# Varying a minibinder against an Enterococcus MerR family regulator

The target is a MerR family transcriptional regulator from Enterococcus, or possibly one domain of it.

Target sequence: MKTKLKVSEMARLARINPRTLHYYDEIGLFQPNSKDENGYRYYSLDQLLDLGLILSLKELSMPLKEIQTALQGDAETMRNLLEAKRQTIDEKIQQLTNIKKIIERKAADLRLAAEKKKKNFPLHLEGTAGGIFLP

Starting binder: PSSKEELLEDLERLIEIADEIEGEEDYDEIEEFIKLTAKISKYKELSDKDTSELLDIAGIFLEYGVDDPEIKEQSIKNLRELLEKVKQ

This is the structural model for those sequences.
């Protein structure tokens, strides 16, 4: 791949701020493919896959130093780490699914309670002062 | 000044810079914050656990705290707590 990407272009593709790429370069976590004579950073499109892995591990709350160590390790160590994190994700998905069901049931109960109050003592929301807005 | 004294001075300076940053347009301050974080991360007087914590706090601040006052305040609080741990 011969495409050179500026910091802003790489950041846009990865959906992160350009300053995060500057930070990753400075701490040695993710460095540009090249720098020009003025110090401007350039990335290759192939590096987007490496950045995507870093960002995925960060989303799993892996400390940046652990990510850095894993990237420096061999493929077997990385593979074992990813499998363990995948299992953690599966557990989180189940937990979040259960929480979602609890929230859905509570919201339904509150809606039914509000409908009963509306039926017995109707509210004219269009005529109520101020409406309902978040500031 | 000793290496630990320099570490503590740099951490205090880092907190000052974080407080000065009010938005993404503060390019010079953001660049200084990034470079100082990298410098602090290399002090041998800083434990591996504290180094990892520093890098994570700085990452959250740079990604979110520059534009979000609540995250900025929490990031600064976390840096102050780290500073106090290192002083011990």
């Amino acid at each position: 791949m011969k495409t050179k990407l500026k910091v802003s272009e790489m950041a846009r593709l990865a959906r992160i701020n350009p300053r995060t790429l500057h930070y990753y370069d400075e701490i040695g976590l993710f460095q540009p493919n090249s720098k020009d004579e003025n110090g401007y950073r350039y990335y290759s499109l192939d590096q987007l896959l490496d950045l995507g892995l870093i960002l995925s591990l960060k989303e799993l709350s892996m400390p940046l130093k652990e990510i850095q160590t894993a990237l420096q390790g061999d493929a077997e160590t990385m593979r074992n780490l990813l499998e363990a994190k995948r299992q953690t994700i599966d557990e989180k998905i189940q937990q979040l699914t259960n929480i979602k069901k609890i929230i859905e049931r509570k919201a339904a109960d509150l809606r039914l309670a509000a409908e009963k109050k509306k039926k017995n003592f109707p509210l004219h929301l269009e005529g109520t002062a101020g409406g309902i807005f978040l500031p | 000044p000793s290496s630990k004294e320099e570490l503590l001075e740099d951490l205090e300076r880092l907190i000052e810079i974080a407080d000065e940053i009010e938005g993404e347009e503060d390019y010079d301050e953001i660049e200084e914050f990034i470079k100082l974080t990298a410098k602090i991360s290399k002090y041998k007087e800083l434990s591996d656990k504290d180094t990892s914590e520093l890098l994570d706090i700085a990452g959250i601040f740079l990604e979110y705290g520059v534009d979000d006052p609540e995250i900025k305040e929490q990031s600064i609080k976390n840096l102050r707590e780290l500073l106090e741990k290192v002083k011990q």

All structures and binding effects here are computed rather than measured, and they may be mistaken.

## 1. L54W

With L54W, binding to the target probably deteriorates. In the binder's third helix, L54 only grazes target Y23, and tryptophan finds no lasting partner. Binder A58 also loses its packing against Y23, suggesting that the bulky ring disturbs its neighbors.

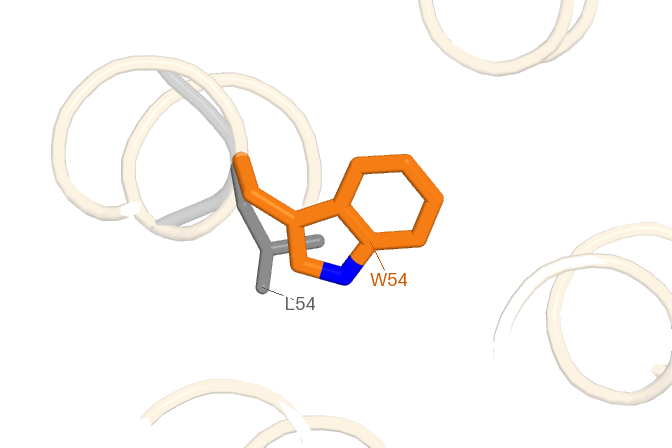
The L54W swap, with old side chains gray, new ones orange and target residues blue throughout the close-ups, though no target residue is near enough to draw here. In every panel, a dashed line is a polar contact in that particular model; some don't hold up in repeat predictions, and the text doesn't count them.

## 2. E63Q

E63Q makes for an essentially unchanged binder in the prediction, so the working design keeps its glutamate. In the third helix, E63 hydrogen-bonds to target T20 and makes backbone hydrogen bonds with target N17 and R19. Glutamine, similar in shape but neutral, still bonds to T20 and N17, gives up R19 and packs against target I16.

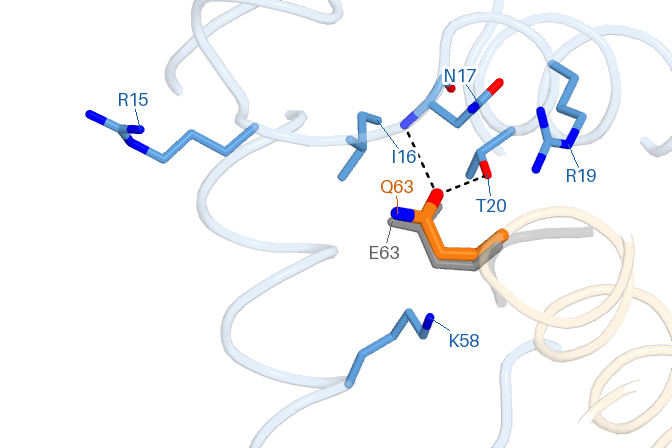
E63Q beside target R15, I16, N17, R19, T20 and K58.

## 3. A58R

A58R appears highly detrimental to predicted binding. The third helix's A58 rests against target Y23, whereas the arginine variant has no reliable placement on the target. A long, charged side chain probably cannot fit where a methyl group sat.

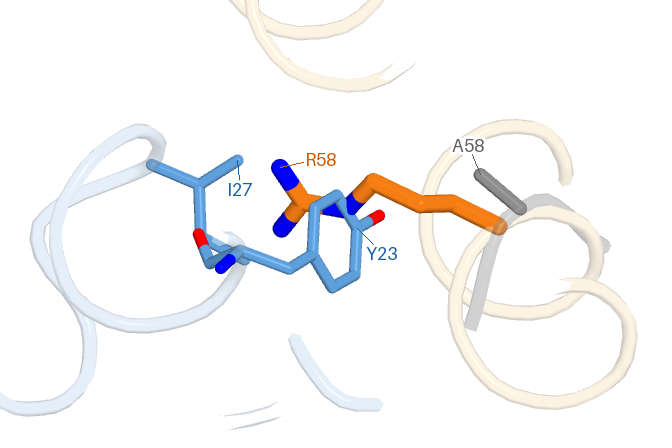
A58R overlaid on the earlier design's pose, with target Y23 and I27.

## 4. E24R

The E24R variant is predicted to bind worse than the working design. This binder loop position only brushes target R19 with either side chain. The contacts do not explain the loss, though placing a positive charge near an arginine may be unfavorable.

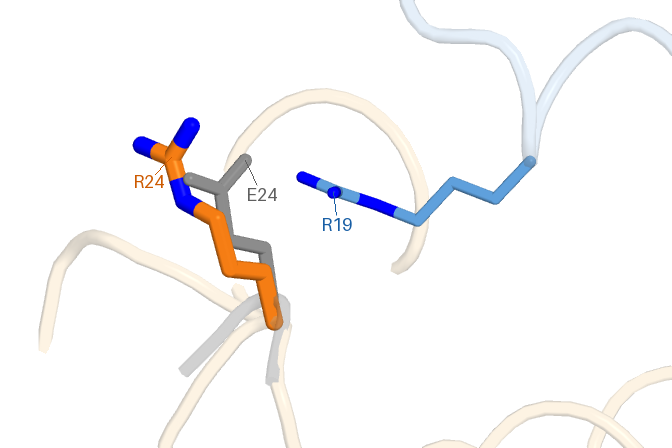
E24R near target R19.

## 5. E63L

With E63L, binding probably deteriorates sharply, and no dependable complex emerges. Leucine's side chain cannot hydrogen-bond to target T20 as glutamate and glutamine do, so it likely leaves a polar patch unsatisfied.

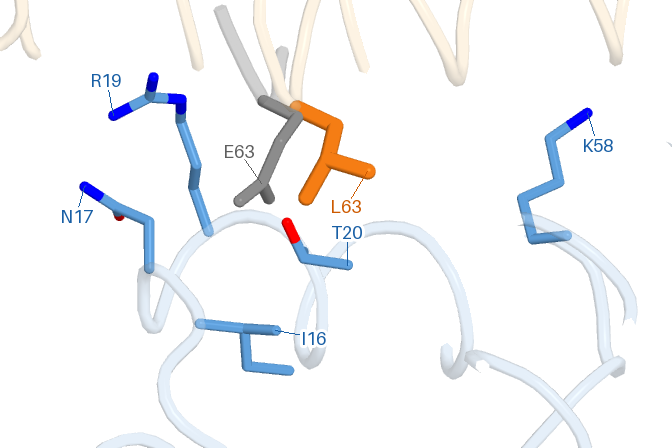
E63L with target I16, N17, R19, T20 and K58.

## 6. S52K

S52K is expected to make a much worse binder. The small S52, in the third helix, lies against target K65, and with lysine there the binding arrangement becomes uncertain. Crowding and repulsion between the lysines are both plausible causes.

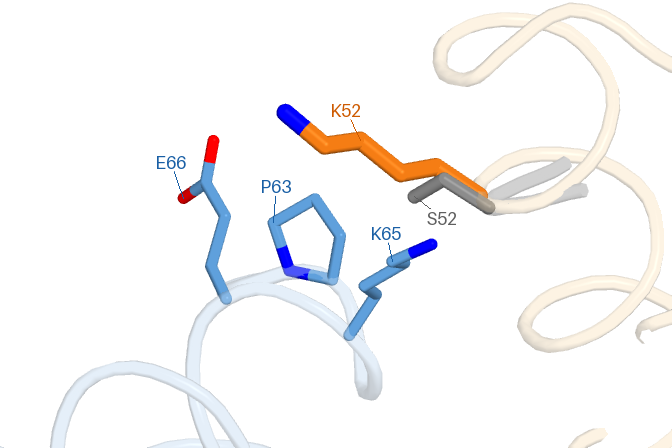
S52K next to target P63, K65 and E66.

## 7. E63M

E63M appears severely detrimental to modelled binding, leaving no convincing fit. Methionine is flexible and about as long as glutamate, but a poor hydrogen-bonding partner. Together with the leucine result, this suggests that filling the space beside target T20 and N17 is not enough.

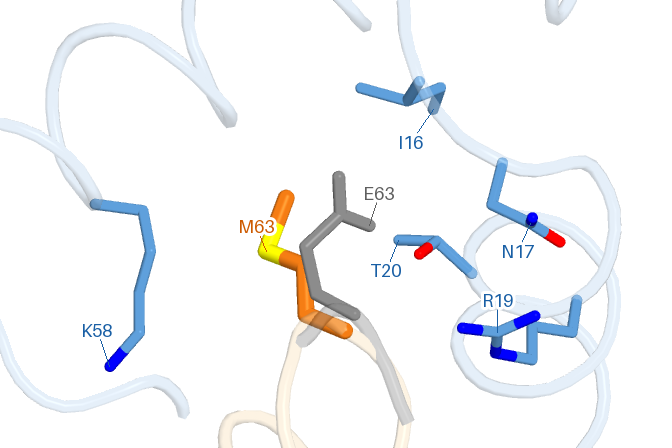
E63M among target I16, N17, R19, T20 and K58.

## 8. D56N

D56N is computed to bind less well than the working design. In the third helix, D56 packs against target P63 and hydrogen-bonds to the backbone of target L64. Asparagine keeps that bond but loses the packing, and binder E63 loses its backbone bond with target R19. A charged carboxylate may be a better acceptor here than a neutral amide.

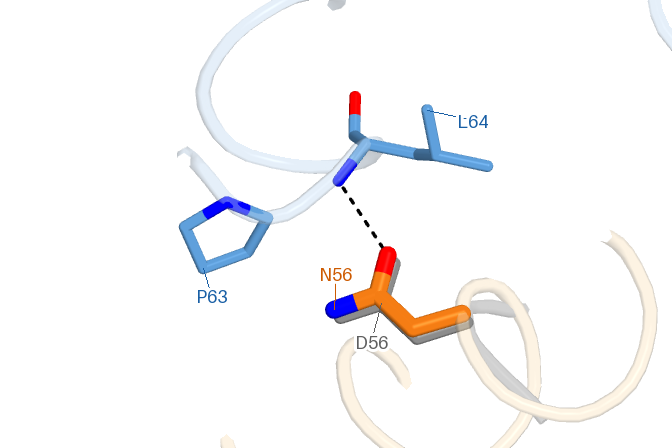
D56N by target P63 and L64.

## 9. G59P

For the G59P variant, binding probably falls steeply. The binder's G59 only skims target Y23, yet with proline the complex cannot be placed with confidence. Proline lacks a backbone NH and likely distorts the third helix, which carries much of the interface.

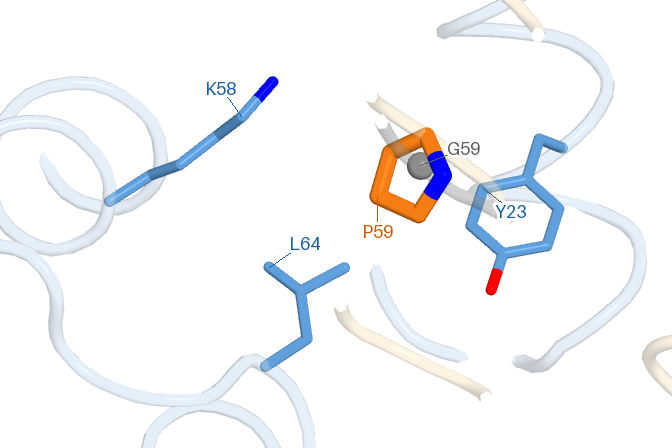
G59P with target Y23, K58 and L64.

## 10. N78D

N78D makes for a better predicted binder and joins the working design. Neither residue at this position in the fourth helix keeps contact with the target, so the contacts offer no explanation. An effect on the binder's overall charge or fold is possible.

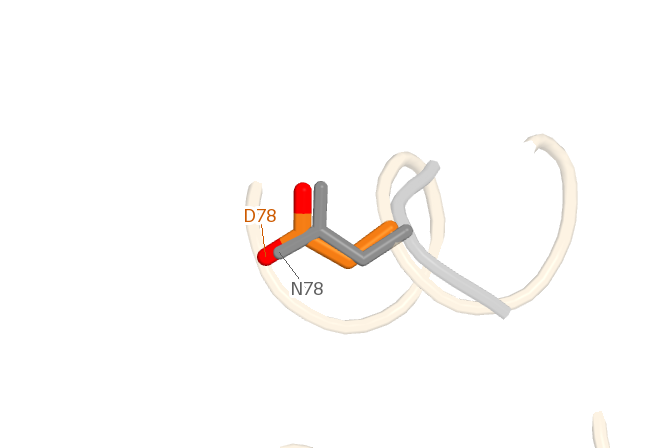
N78D, with no target residue close enough to show.

## 11. A58V

A58V appears detrimental to predicted binding. Valine packs against target Y23 just as alanine does, and binder E63 even gains a hydrogen bond to target N17. Since the larger arginine also loses out, the position probably has little spare room, and valine's branching suits a helix less well.

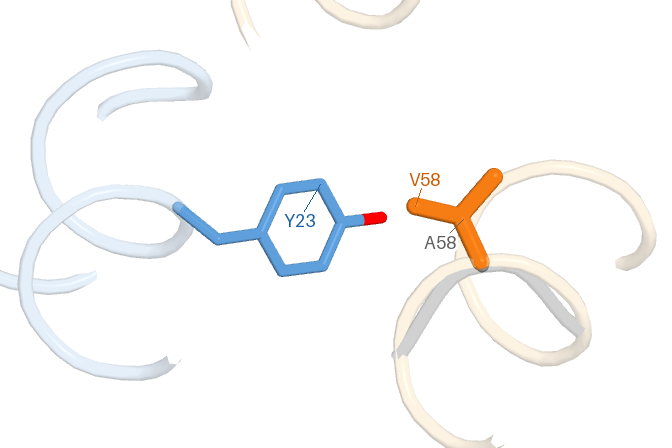
A58V against target Y23.

## 12. D56A

The D56A variant is expected to bind far worse than the working design, and its position on the target is unresolved. Alanine removes the group that hydrogen-bonds to the backbone of target L64. Asparagine keeps that bond and costs less, which points to the bond as an anchor.

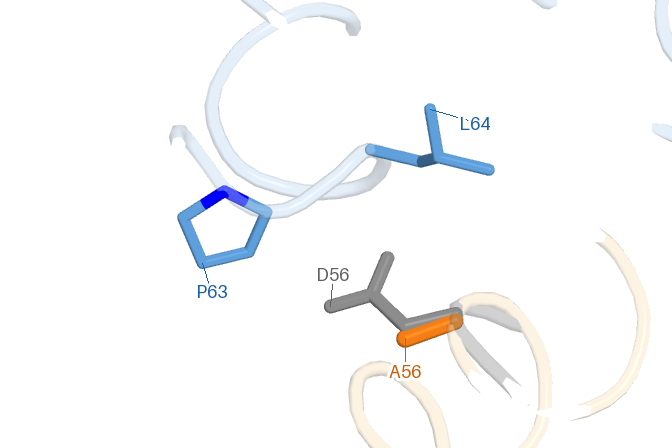
D56A superimposed on the earlier design's pose, with target P63 and L64.

## 13. E63Q

With E63Q, now in a design carrying N78D, binding probably weakens. Glutamine again touches target I16 and bonds to target N17 and T20, but not R19. Binder D56 gains a salt bridge with target K58, while binder A38 loses touch with target E26. Step 2 found this swap neutral, so glutamine is at best an even trade, and the background may matter.

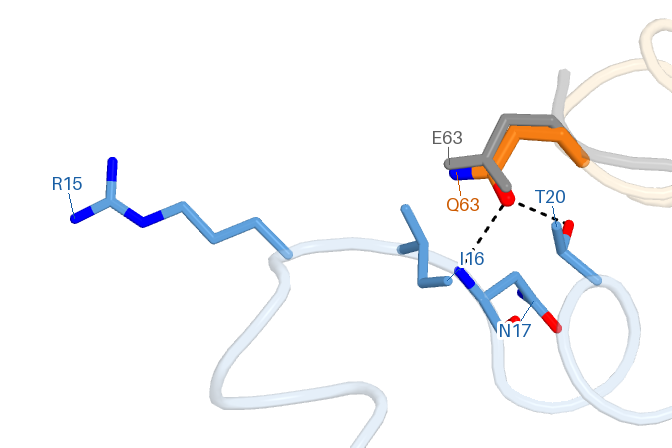
E63Q alongside target R15, I16, N17 and T20.

## 14. I34L

I34L is predicted to make a far poorer binder, with no trustworthy docking. From the second helix, I34 nestles against target H22, Y23 and E26. Leucine is equally large and hydrophobic but branches farther out, so the fit seems to depend on exact shape.

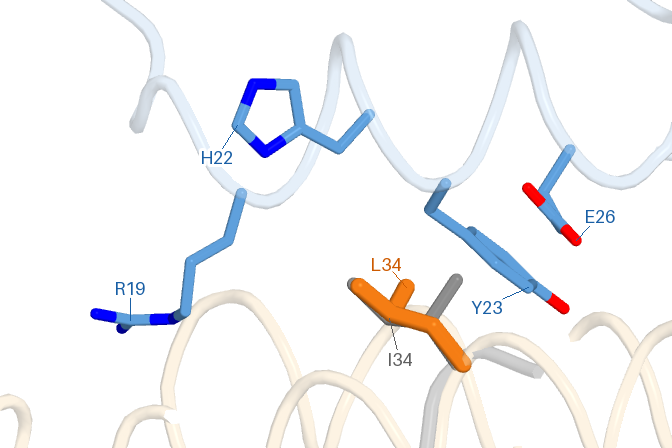
I34L facing target R19, H22, Y23 and E26.

## 15. I60A

I60A appears beneficial to computed binding and is carried forward alongside N78D. Neither side chain at this third-helix position touches the target consistently, leaving the gain unexplained by contacts. Alanine favors helices and might steady this one.

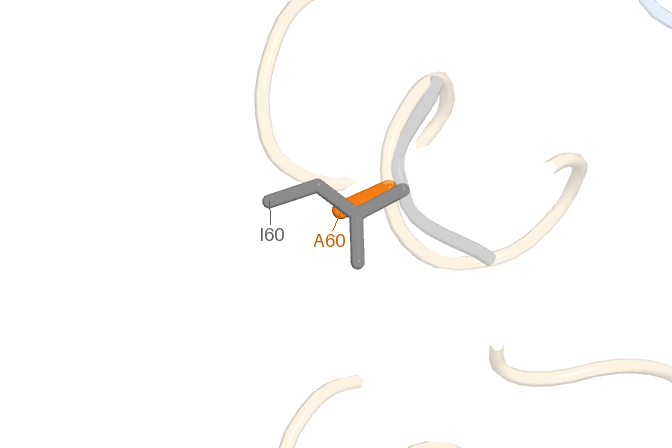
I60A, with no target residue within drawing range.

## 16. K35H

The K35H variant is modelled as about as good a binder as the working design, and is not kept. In the second helix, K35 leans on target E26. Histidine does too and adds a hydrogen bond to it, while binder E31 gains one to target H22. Extra bonds need not bring a predicted benefit.

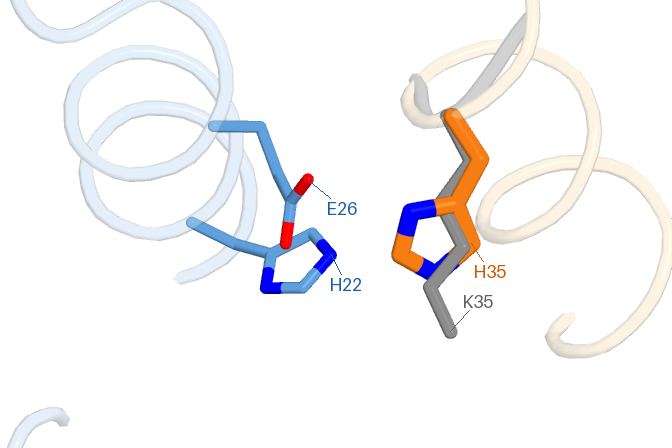
K35H near target H22 and E26.

## 17. G59D

With G59D, binding probably improves, and the swap enters the working design. Where glycine merely brushes target Y23, aspartate hydrogen-bonds to target Y24, packs against target K58 and L64, and forms a salt bridge with K58. Binder E63 gives up the salt bridge it has by now with K58 and re-engages target I16, N17 and T20. Aspartate seems to fill a polar vacancy and free E63 for its earlier partners.

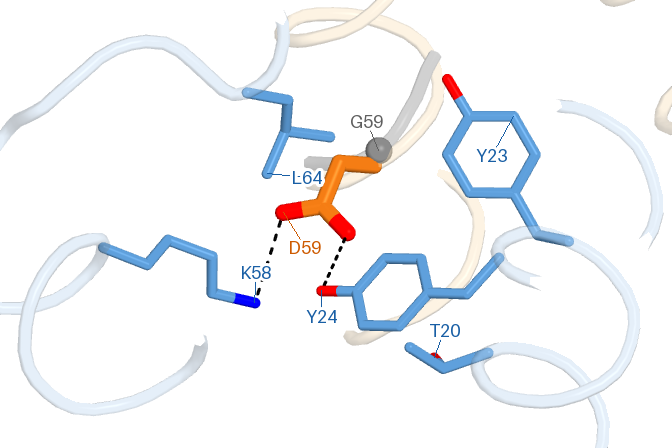
G59D amid target T20, Y23, Y24, K58 and L64.

## 18. R80K

R80K makes for an unchanged binder in the prediction and is left out. The swap preserves a positive charge in the fourth helix, where neither residue holds on to the target. Binder E63 regains a backbone bond with target R19, to no evident advantage.

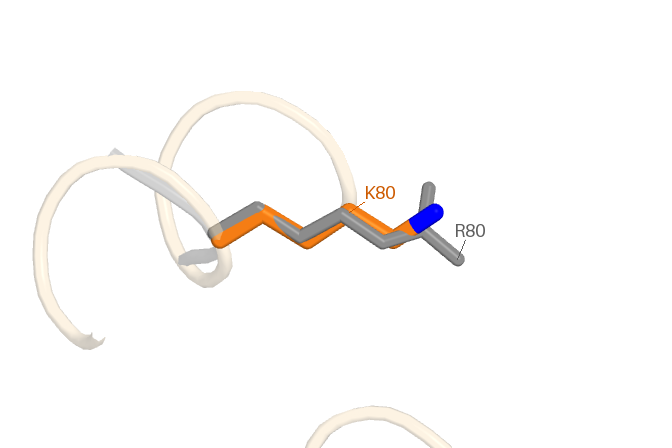
R80K, with no target residue near enough to appear.

## What the predictions favor

The best design carries G59D/I60A/N78D. It is predicted to bind far better than the start, with a confidently modelled interface.

Final binder: PSSKEELLEDLERLIEIADEIEGEEDYDEIEEFIKLTAKISKYKELSDKDTSELLDIADAFLEYGVDDPEIKEQSIKDLRELLEKVKQ

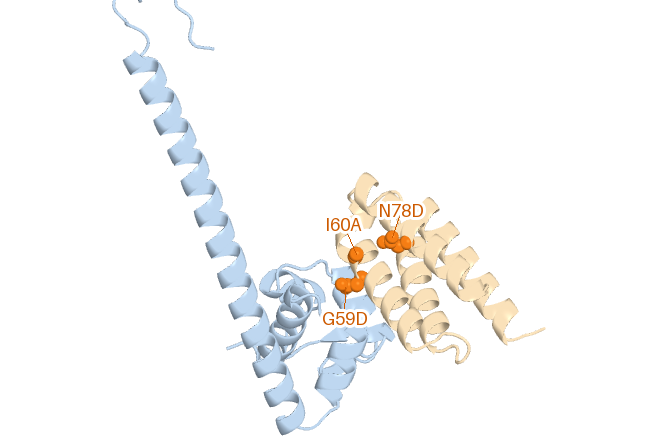
The final complex, with the target pale blue, the binder pale orange and the changed side chains as orange spheres.

The predictions favor a snug fit around target Y23, which meets binder I34, T37, L55, A58 and L62. Position 34 prefers isoleucine to leucine, and position 58 prefers a small alanine.

Around this core, they favor acidic side chains along the binder's third helix: D56 for the backbone of target L64, D59 for target Y24 and K58, and E63 for target N17 and T20. At the edges, binder D48 and S52 meet target K65, while binder I30, V66 and D67 meet target R19, with D67 forming a salt bridge. Of these edge positions, only 52 is tested. Alanine at 60 and aspartate at 78 help without steady target contact.

The predictions argue against added bulk at binder positions 54 and 58, proline at 59, hydrophobic residues at 63, and removing the carboxylate at 56. They also disfavor positive charges at binder positions 24 and 52, near the target's own R19 and K65.